A proline stands where one of the target's loops runs into a strand, a rigid, greasy residue with polar and charged neighbours just before it. The target is an S24 family peptidase from Gammaproteobacteria, possibly only one domain of it, and the binder is a 76-residue minibinder. Structures and outcomes alike are computed: each result is a forecast change in binding, not a laboratory measurement.

Target sequence: MLGTIEDKSPILVDVGITDFVDEGAYVFTWLQHLFVKRVQIHDAEHYLLVSDNKSFEPQKARMEDVHFQAKVLGAWNFRKL
Starting binder sequence: MRIEFSKLSEEVKEEALENMKEFSEEIGKAFEELIKSEKAEEAFVGEAIDDDGEPVLLIIFKVGGQSYAVLVPLSQ

Co-folded model of the target and the binder:
């Protein structure tokens, strides 16, 4: 349940990561739109784009259609309480 | 996709600054220096869709050799 204004803290990113390296949150383009979401391997040709918001179903995307711009390094799950 | 930093409203800039200061006084000061300087155009700015499917403005800037992203809700 992230996404409130209080949860909009700056996020550390690595703009040098432009390929999938492991499961985690990324900045990427897909279908000509820019996203910030979790990305997983679904199968040999697809990523699964996953929201932490349970109201959204995971989206399957062809790997060739996803272009990574950065990887989120830590603050995405931030708010250490 | 790139948007010129100078086209951002003052409300968006102030919200981003407040969020950065809450996270770190040092980072907030660095961002404040950036927006006061002519180096503001070195930041990446683009429209994005966040994890909740909401349209946001994504601002990526570099401080001390590290890159930070700020997501600012679009008012419309």
């Amino acid at each position: 349940m992230l996404g409130t204004i209080e949860d909009k803290s700056p996020i550390l990113v690595d703009v040098g990561i432009t390929d999938f390296v492991d499961e985690g949150a990324y900045v990427f383009t897909w279908l000509q739109h820019l996203f910030v979401k979790r990305v997983q391997i679904h199968d040999a040709e697809h990523y699964l784009l996953v929201s932490d918001n349970k109201s959204f179903e995971p989206q399957k995307a062809r790997m060739e259609d996803v272009h990574f711009q950065a990887k989120v390094l830590g603050a995405w799950n931030f708010r250490k309480l | 996709m790139r948007i010129e930093f100078s086209k951002l409203s003052e409300e968006v800039k102030e919200e981003a600054l407040e969020n950065m200061k809450e996270f770190s006084e040092e980072i907030g000061k660095a961002f404040e220096e950036l927006i006061k300087s002519e180096k503001a155009e070195e930041a990446f700015v683009g429209e994005a869709i966040d994890d909740d499917g909401e349209p946001v403005l994504l601002i990526i800037f570099k401080v001390g050799g590290q890159s930070y992203a700020v997501l600012v809700p679009l008012s419309q």

That proline is the target's P10. In the starting model, M20 and F23 on the binder's helix 1 pack against it, as does V70 on strand 3. The same binder strand pairs through its backbone with the target's I11 and V13. On the other side, binder strand 1 runs along the target's L34 to K37: I49 pairs with L34 and V36, while F44 and A48 pack on L34, joined by L58 from strand 2. In the loop after strand 1, binder D51 forms a salt bridge with target K37.

Each trial alters the working design, the best so far. Its substitutions are carried forward only if predicted affinity rises.

## Trial 1: S67H

Problem: Position 67 lies on binder strand 3. What does S67H do, trading a small polar side chain for a larger aromatic one?

Solution: Predicted affinity stays about level, so the working design keeps S67. Both residues pair through the backbone with target V13 and pack on it; H67 also reaches V15. The extra contact probably adds little because the backbone pairing is unchanged.

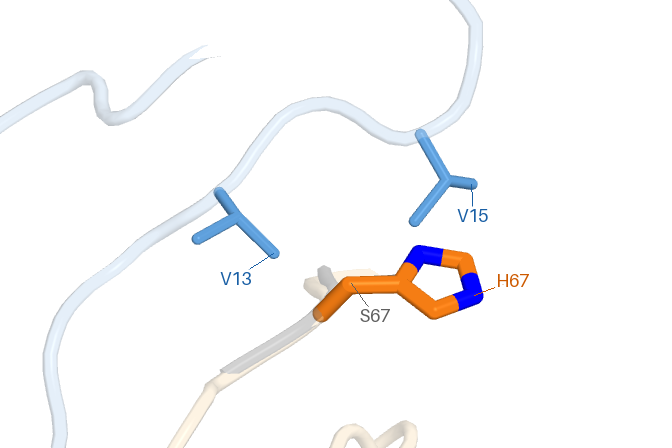
Close-up of S67H, with the old side chain in gray, the new one in orange and target residues V13 and V15 in blue. Dashes in these pictures mark polar contacts in a single prediction; the description keeps to bonds found in a majority of the models.

## Trial 2: E15D, D51E

Problem: E15D shortens an acid on helix 1, and D51E lengthens one in the loop after strand 1. Does the length of an acid matter here?

Solution: Hardly, as a pair: predicted affinity is about unchanged, and neither substitution is kept. Position 15 only grazes target I5 either way. D51 bridges target K37, whereas E51 loses that bridge, gains backbone pairing with target V36 and packs on target D52. These gains and losses may roughly cancel.

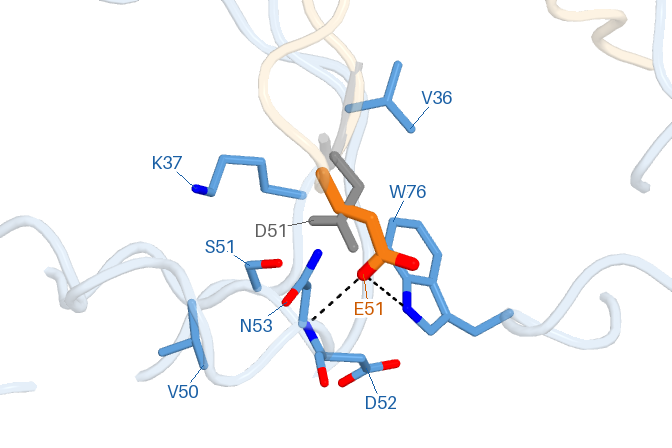
Close-up of D51E, with target residues including V36, K37, S51 and D52.

## Trial 3: E15R, Y68W

Problem: E15R reverses a charge on helix 1, and Y68W enlarges an aromatic residue on strand 3. How does the pair fare?

Solution: Predicted affinity rises, and both substitutions join the working design. R15 forms a salt bridge with target D7, where E15 had only a slight contact with I5. Y68 packs on target L12 alone; W68 covers P10, I11 and L12. The pose also shifts, and binder D52 gains a salt bridge with target K8. Opposite charge and a broader aromatic surface plausibly both help, but the trial cannot separate them.

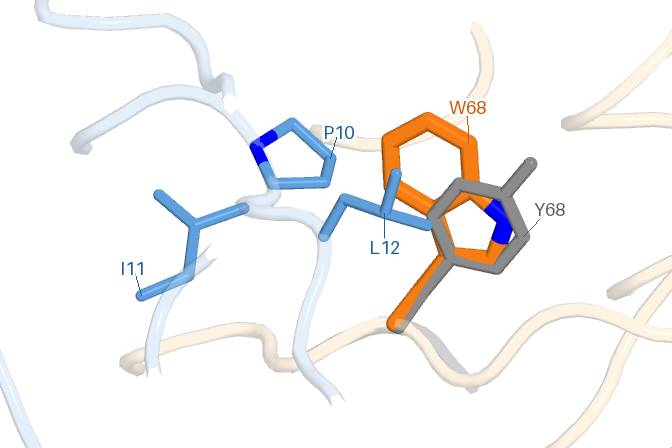
Close-up of Y68W, with target residues P10, I11 and L12.

## Trial 4: I49Q, D52G, L58E, Q76S

Problem: I49Q and L58E put polar or charged groups on strands 1 and 2, D52G removes an acid from a loop, and Q76S alters the chain's end. Can the working design absorb all four?

Solution: No; predicted affinity falls sharply, and none is kept. Before, I49 packs on target H33 and F35, L58 packs on L34, and D52 bridges K8 and hydrogen-bonds N53. Afterwards the model offers no trustworthy placement, so there are no new contacts to read. Losing greasy surface and a charge together is a likely cause, though no single substitution can be blamed.

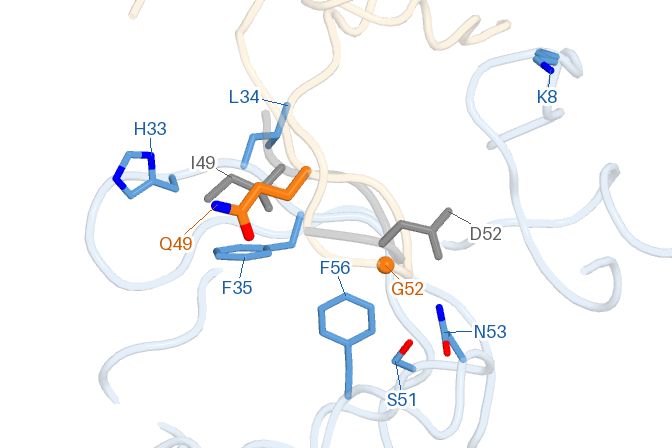
Close-up of I49Q and D52G, with target residues including K8, L34, F35 and N53.

## Trial 5: S67H

Problem: The strand 3 substitution S67H returns, now beside R15 and W68. Does the new setting change its effect?

Solution: Predicted affinity again barely moves, and S67 stays. H67 keeps the backbone pairing with target V13 but packs on V15 instead of V13. Elsewhere, binder D50 gains a salt bridge with target K8 while R15 loses its bridge with D7. One charge pair may simply make up for the other.

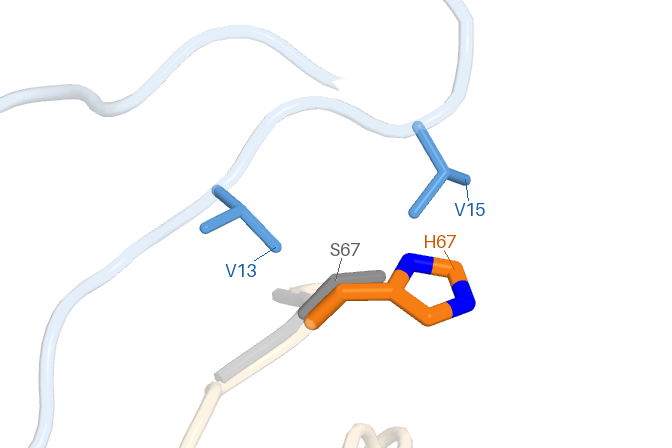
Close-up of S67H in the later working design, with target residues V13 and V15.

## Trial 6: A48W, Q66I

Problem: A48W puts a very large side chain on strand 1, and Q66I makes a strand 3 position greasy. Is more hydrophobic surface better?

Solution: Not in this pair: predicted affinity falls by a large margin, and the working design stands. W48 packs on target L34 and V36, where A48 touches only L34, and position 66 still packs on L12. Yet I49 loses its backbone pairing with L34, and R15 loses its bridge with D7. The bulk of W48 may disturb the neighbouring strand, though Q66I is not ruled out.

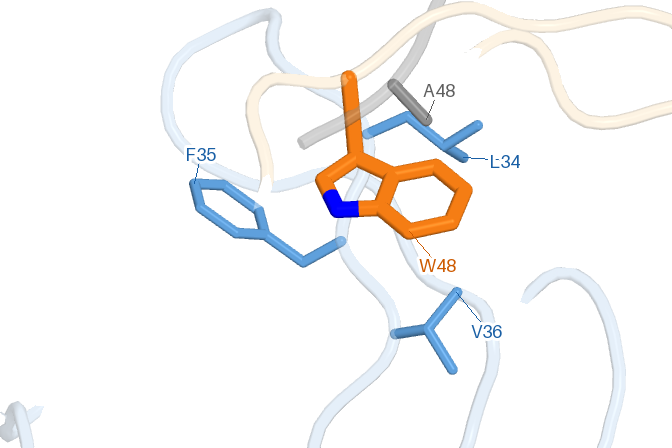
Close-up of A48W, with target residues L34, F35 and V36.

## Trial 7: A48K, D52A, L58M, A69G

Problem: A48K adds a charge on strand 1, D52A removes one from the loop, and L58M and A69G make smaller changes on strands 2 and 3. What is the combined effect?

Solution: Predicted affinity drops steeply, and all four are discarded. The working design has A48 and L58 packed on target L34, D52 bridging K8, and A69 both pairing with I11 and packing on it. The altered complex cannot be placed with confidence. A charged lysine in place of A48 suits greasy L34 poorly, which may contribute, but the blame is shared among four.

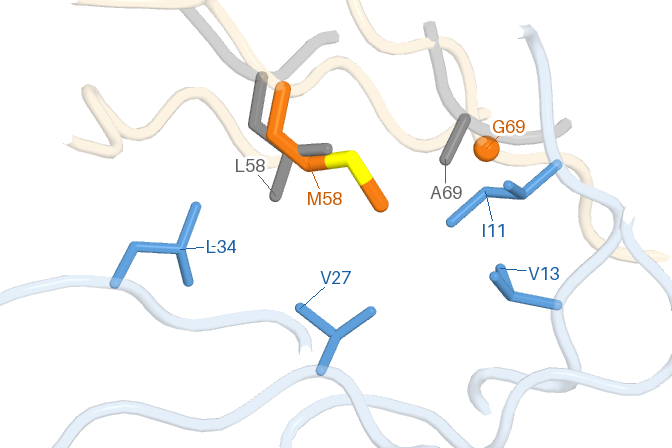
Close-up of L58M and A69G, with target residues I11, V13, V27 and L34.

## Trial 8: D51T, L71I

Problem: D51T swaps the loop's acid for a neutral side chain, and L71I reshapes a greasy one on strand 3. Is the acid at 51 needed?

Solution: Predicted affinity falls, plainly but not drastically, so D51 and L71 remain. D51 bridges target K37; T51 cannot, though it gains backbone pairing with V36. The bridges from R15 to D7 and from D52 to K8 also vanish, while L58 picks up V27 and V36. Losing three charge pairs at once probably outweighs the new packing. L71 had only slight contacts, with K8 and V36, and I71 has none that last.

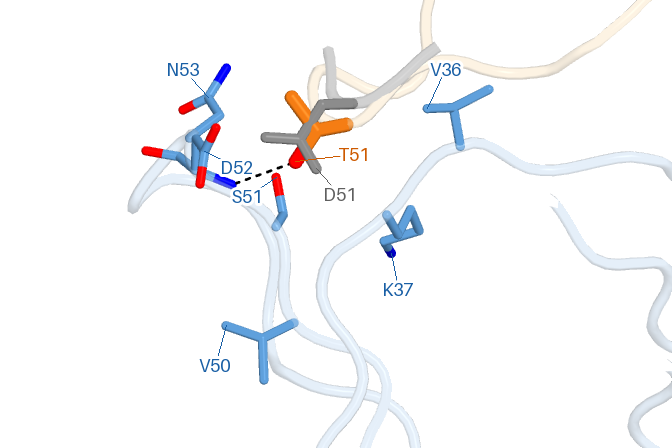
Close-up of D51T, with target residues including V36, K37, S51 and D52.

## Trial 9: D51S, G53D, S67H, L71E

Problem: D51S removes an acid, while G53D supplies one two residues later, on strand 2. S67H and L71E alter strand 3. Does the rearrangement pay?

Solution: It does: predicted affinity rises, and all four substitutions are carried forward. D53 takes over the salt bridge with target K37 and packs on F56, which G53 only brushed. S51 hydrogen-bonds target K8 and D52, and its backbone pairs with V36 and D52. H67 keeps its pairing with V13, and E71 lies loosely near K8. Binder D50 also gains a bridge to K8. Moving the acid from 51 to 53 may ease repulsion with target D52, but the four are untested separately.

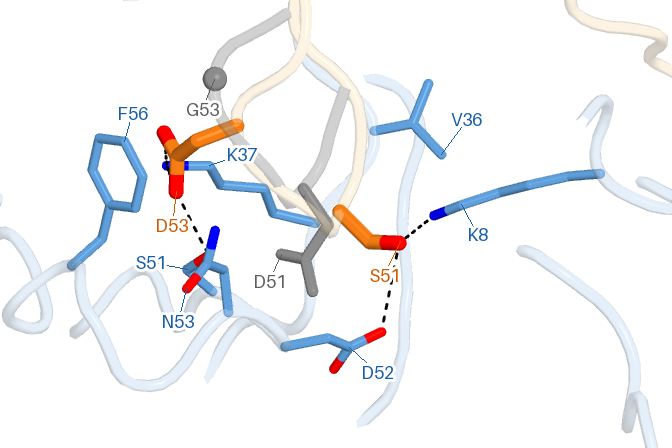
Close-up of D51S and G53D, with target residues including K8, K37, D52 and F56.

## Trial 10: M1Q, F23H, F44K, S75N

Problem: M1Q, F23H and F44K replace greasy residues at the chain's start, on helix 1 and on strand 1; S75N changes a loop near the end. Will more polarity do?

Solution: Predicted affinity falls, and the working design is unchanged. M1 loses its packing on target H33 and F44 its packing on L34, with nothing steady in return. H23 keeps P10 and adds S9 and W76. Lysine is a poor match for greasy L34, so F44K is one suspect among several. Position 75 has no steady contact before or after.

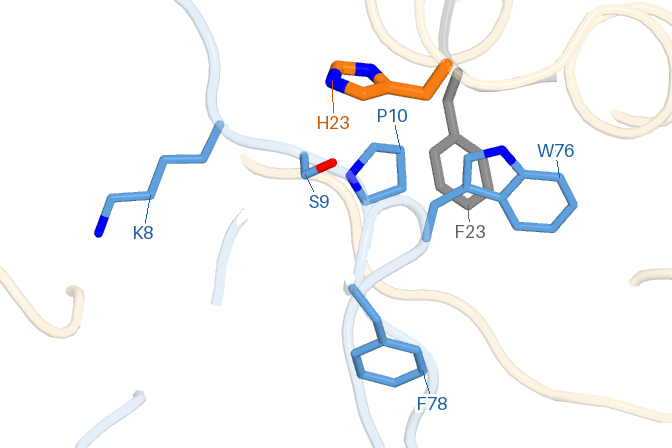
Close-up of F23H, with target residues including K8, S9, P10 and W76.

## Trial 11: M1Q

Problem: M1Q, at the start of the chain, is now tried alone. What is its own effect?

Solution: Predicted affinity rises, and Q1 enters the working design. M1 packs on target H33, while Q1 has no steady contact with the target. The contacts therefore do not explain the gain.

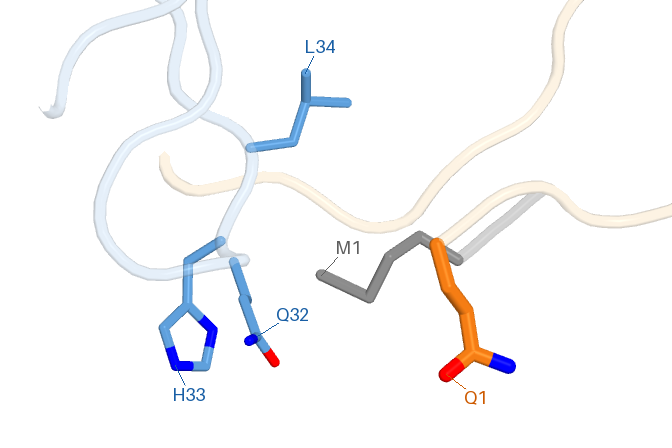
Close-up of M1Q, with target residues Q32, H33 and L34.

## Trial 12: F23H

Problem: F23H, on helix 1 facing target P10, also gets a trial of its own. Can histidine stand in for phenylalanine?

Solution: No; predicted affinity falls heavily, and F23 stays. H23 still packs on P10 and adds S9, but it is smaller and more polar, so it probably suits the proline less well. R15's bridge with D7 and S51's hydrogen bond with K8 also disappear, although E71 now bridges K8.

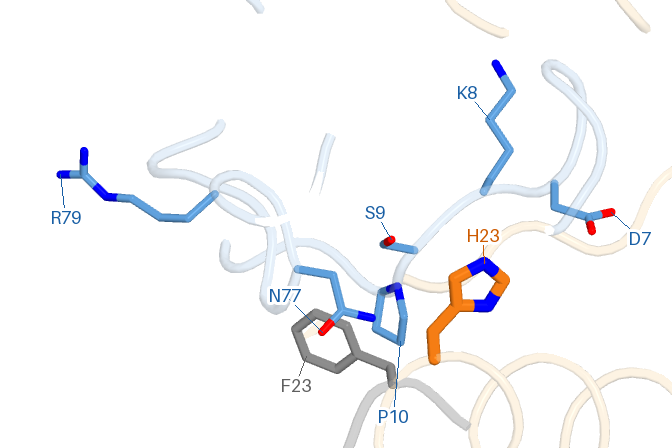
Close-up of F23H alone, with target residues including D7, K8, S9 and P10.

## Trial 13: D50W, W68F

Problem: D50W exchanges an acid for a large aromatic on strand 1, and W68F trims the tryptophan on strand 3. Do the two compensate?

Solution: They do not: predicted affinity falls far, and both are dropped. D50 bridges target K8; W50 packs on I11 and V36 instead. W68 covers P10, I11 and L12, but F68 keeps only L12. Lost charge pairing and lost aromatic surface are both plausible causes, and the trial does not divide them.

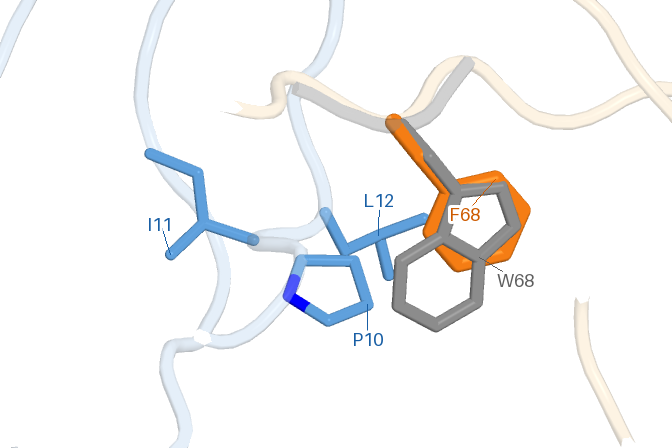
Close-up of W68F, with target residues P10, I11 and L12.

## Trial 14: E22R, F23H

Problem: F23H comes back with E22R, a charge reversal next to it on helix 1. Can the new arginine make up for the histidine?

Solution: Not fully; predicted affinity still falls, and neither is kept. E22 has no steady contact, whereas R22 bridges target D7. H23 again packs on S9 and P10. The drop is milder than with F23H alone, so the added charge pair may recover part of the loss.

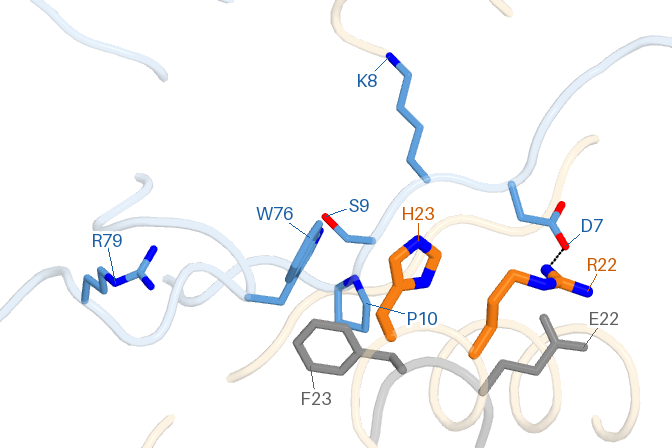
Close-up of F23H and E22R, with target residues including D7, K8, S9 and P10.

## Trial 15: D52P

Problem: D52P replaces the loop's acid with a rigid, uncharged residue. How much rests on this one position?

Solution: A great deal, it seems: predicted affinity falls sharply, and D52 stays. D52 bridges target K8 even though target D52, a like charge, lies close by. With P52 the model finds no reliable pose. Proline cannot supply the negative charge, which probably accounts for part of the loss.

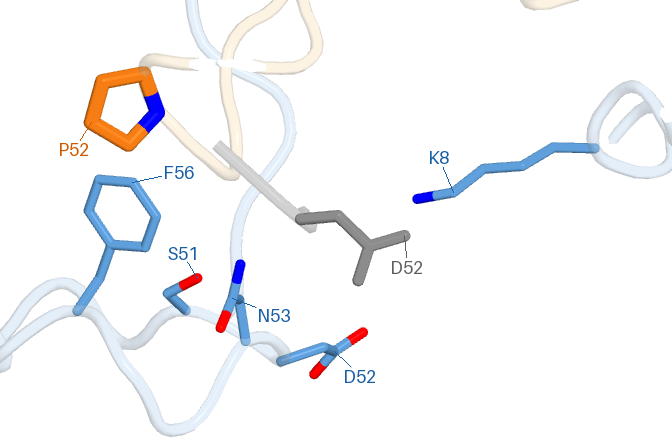
Close-up of D52P, the variant laid onto the earlier design's pose, with target residues including K8, S51 and D52.

## Trial 16: F44N, G46A, D52E, D53Y

Problem: F44N and G46A alter strand 1, D52E lengthens the loop's acid, and D53Y turns the next acid aromatic. Does the working design tolerate this?

Solution: Predicted affinity falls a long way, and all four are rejected. F44 loses its packing on target L34. E52 packs on N53 and F56 but no longer bridges K8, and Y53 gives up D53's bridge to K37. G46 had only a faint contact with L34, and A46 has none that is steady. The missing charge pairs likely hurt, but so may the loss at 44.

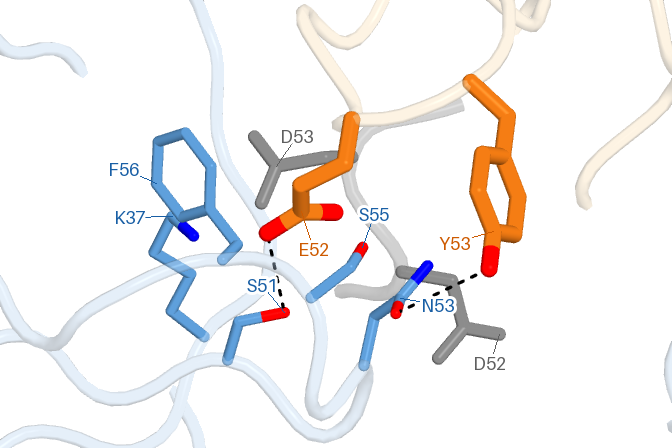
Close-up of D52E and D53Y, the old binder laid onto the new pose, with target residues including K37, S51, N53 and F56.

## Trial 17: L57I

Problem: L57I swaps one greasy residue for another of equal size on strand 2. Does it register?

Solution: Predicted affinity is about the same, and L57 remains. Neither residue has a steady contact with the target, which fits so small an effect.

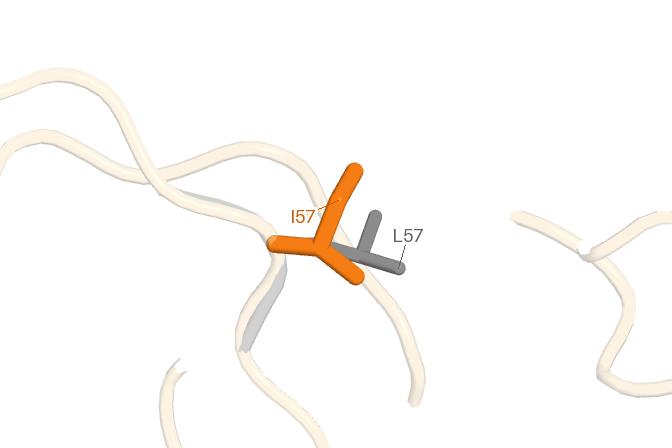
Close-up of L57I, with no target residue near enough to be drawn.

## What this target wants from a binder

The best design is the one reached in trial 11. It carries M1Q, E15R, D51S, G53D, S67H, Y68W and L71E, its predicted affinity is far above the start's, and its modelled interface is a confident one.

Final binder sequence: QRIEFSKLSEEVKERALENMKEFSEEIGKAFEELIKSEKAEEAFVGEAIDSDDEPVLLIIFKVGGQHWAVEVPLSQ

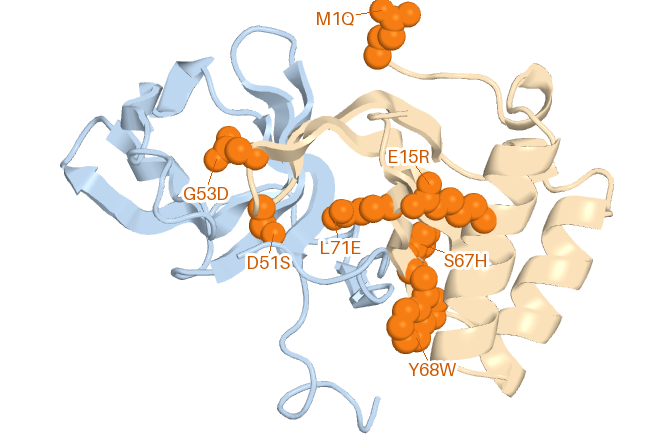
The whole final complex, target in pale blue and binder in pale orange, with side chains that differ from the start as orange spheres.

The predictions favor a greasy, aromatic face against target P10 and the strand after it. Phenylalanine at binder position 23 is the clearest case: histidine there lowers predicted affinity alone and in both combinations. Tryptophan at 68 looks better than tyrosine or phenylalanine, though it was always changed with a partner.

Against target L34, they favor keeping F44, A48, I49 and L58. Polar or charged replacements appear only in combinations that lose, as does the oversized A48W, so the warning is reasonable but not proven for each position.

Around the target's lysines, the binder needs acids in the right places. D52, and probably D50, serve K8, while D53 serves K37. Every replacement of D52 accompanies a large predicted loss, though only proline was tested alone. Position 51 does well as serine when 53 is acidic; threonine without that acid does worse. Near target D7, a basic residue at 15 seems helpful, although its salt bridge comes and goes between models.

Some positions ask for little. Serine and histidine at 67 are nearly equivalent, and L57I changes almost nothing. M1Q is a reminder that a predicted gain can come without any new contact to explain it.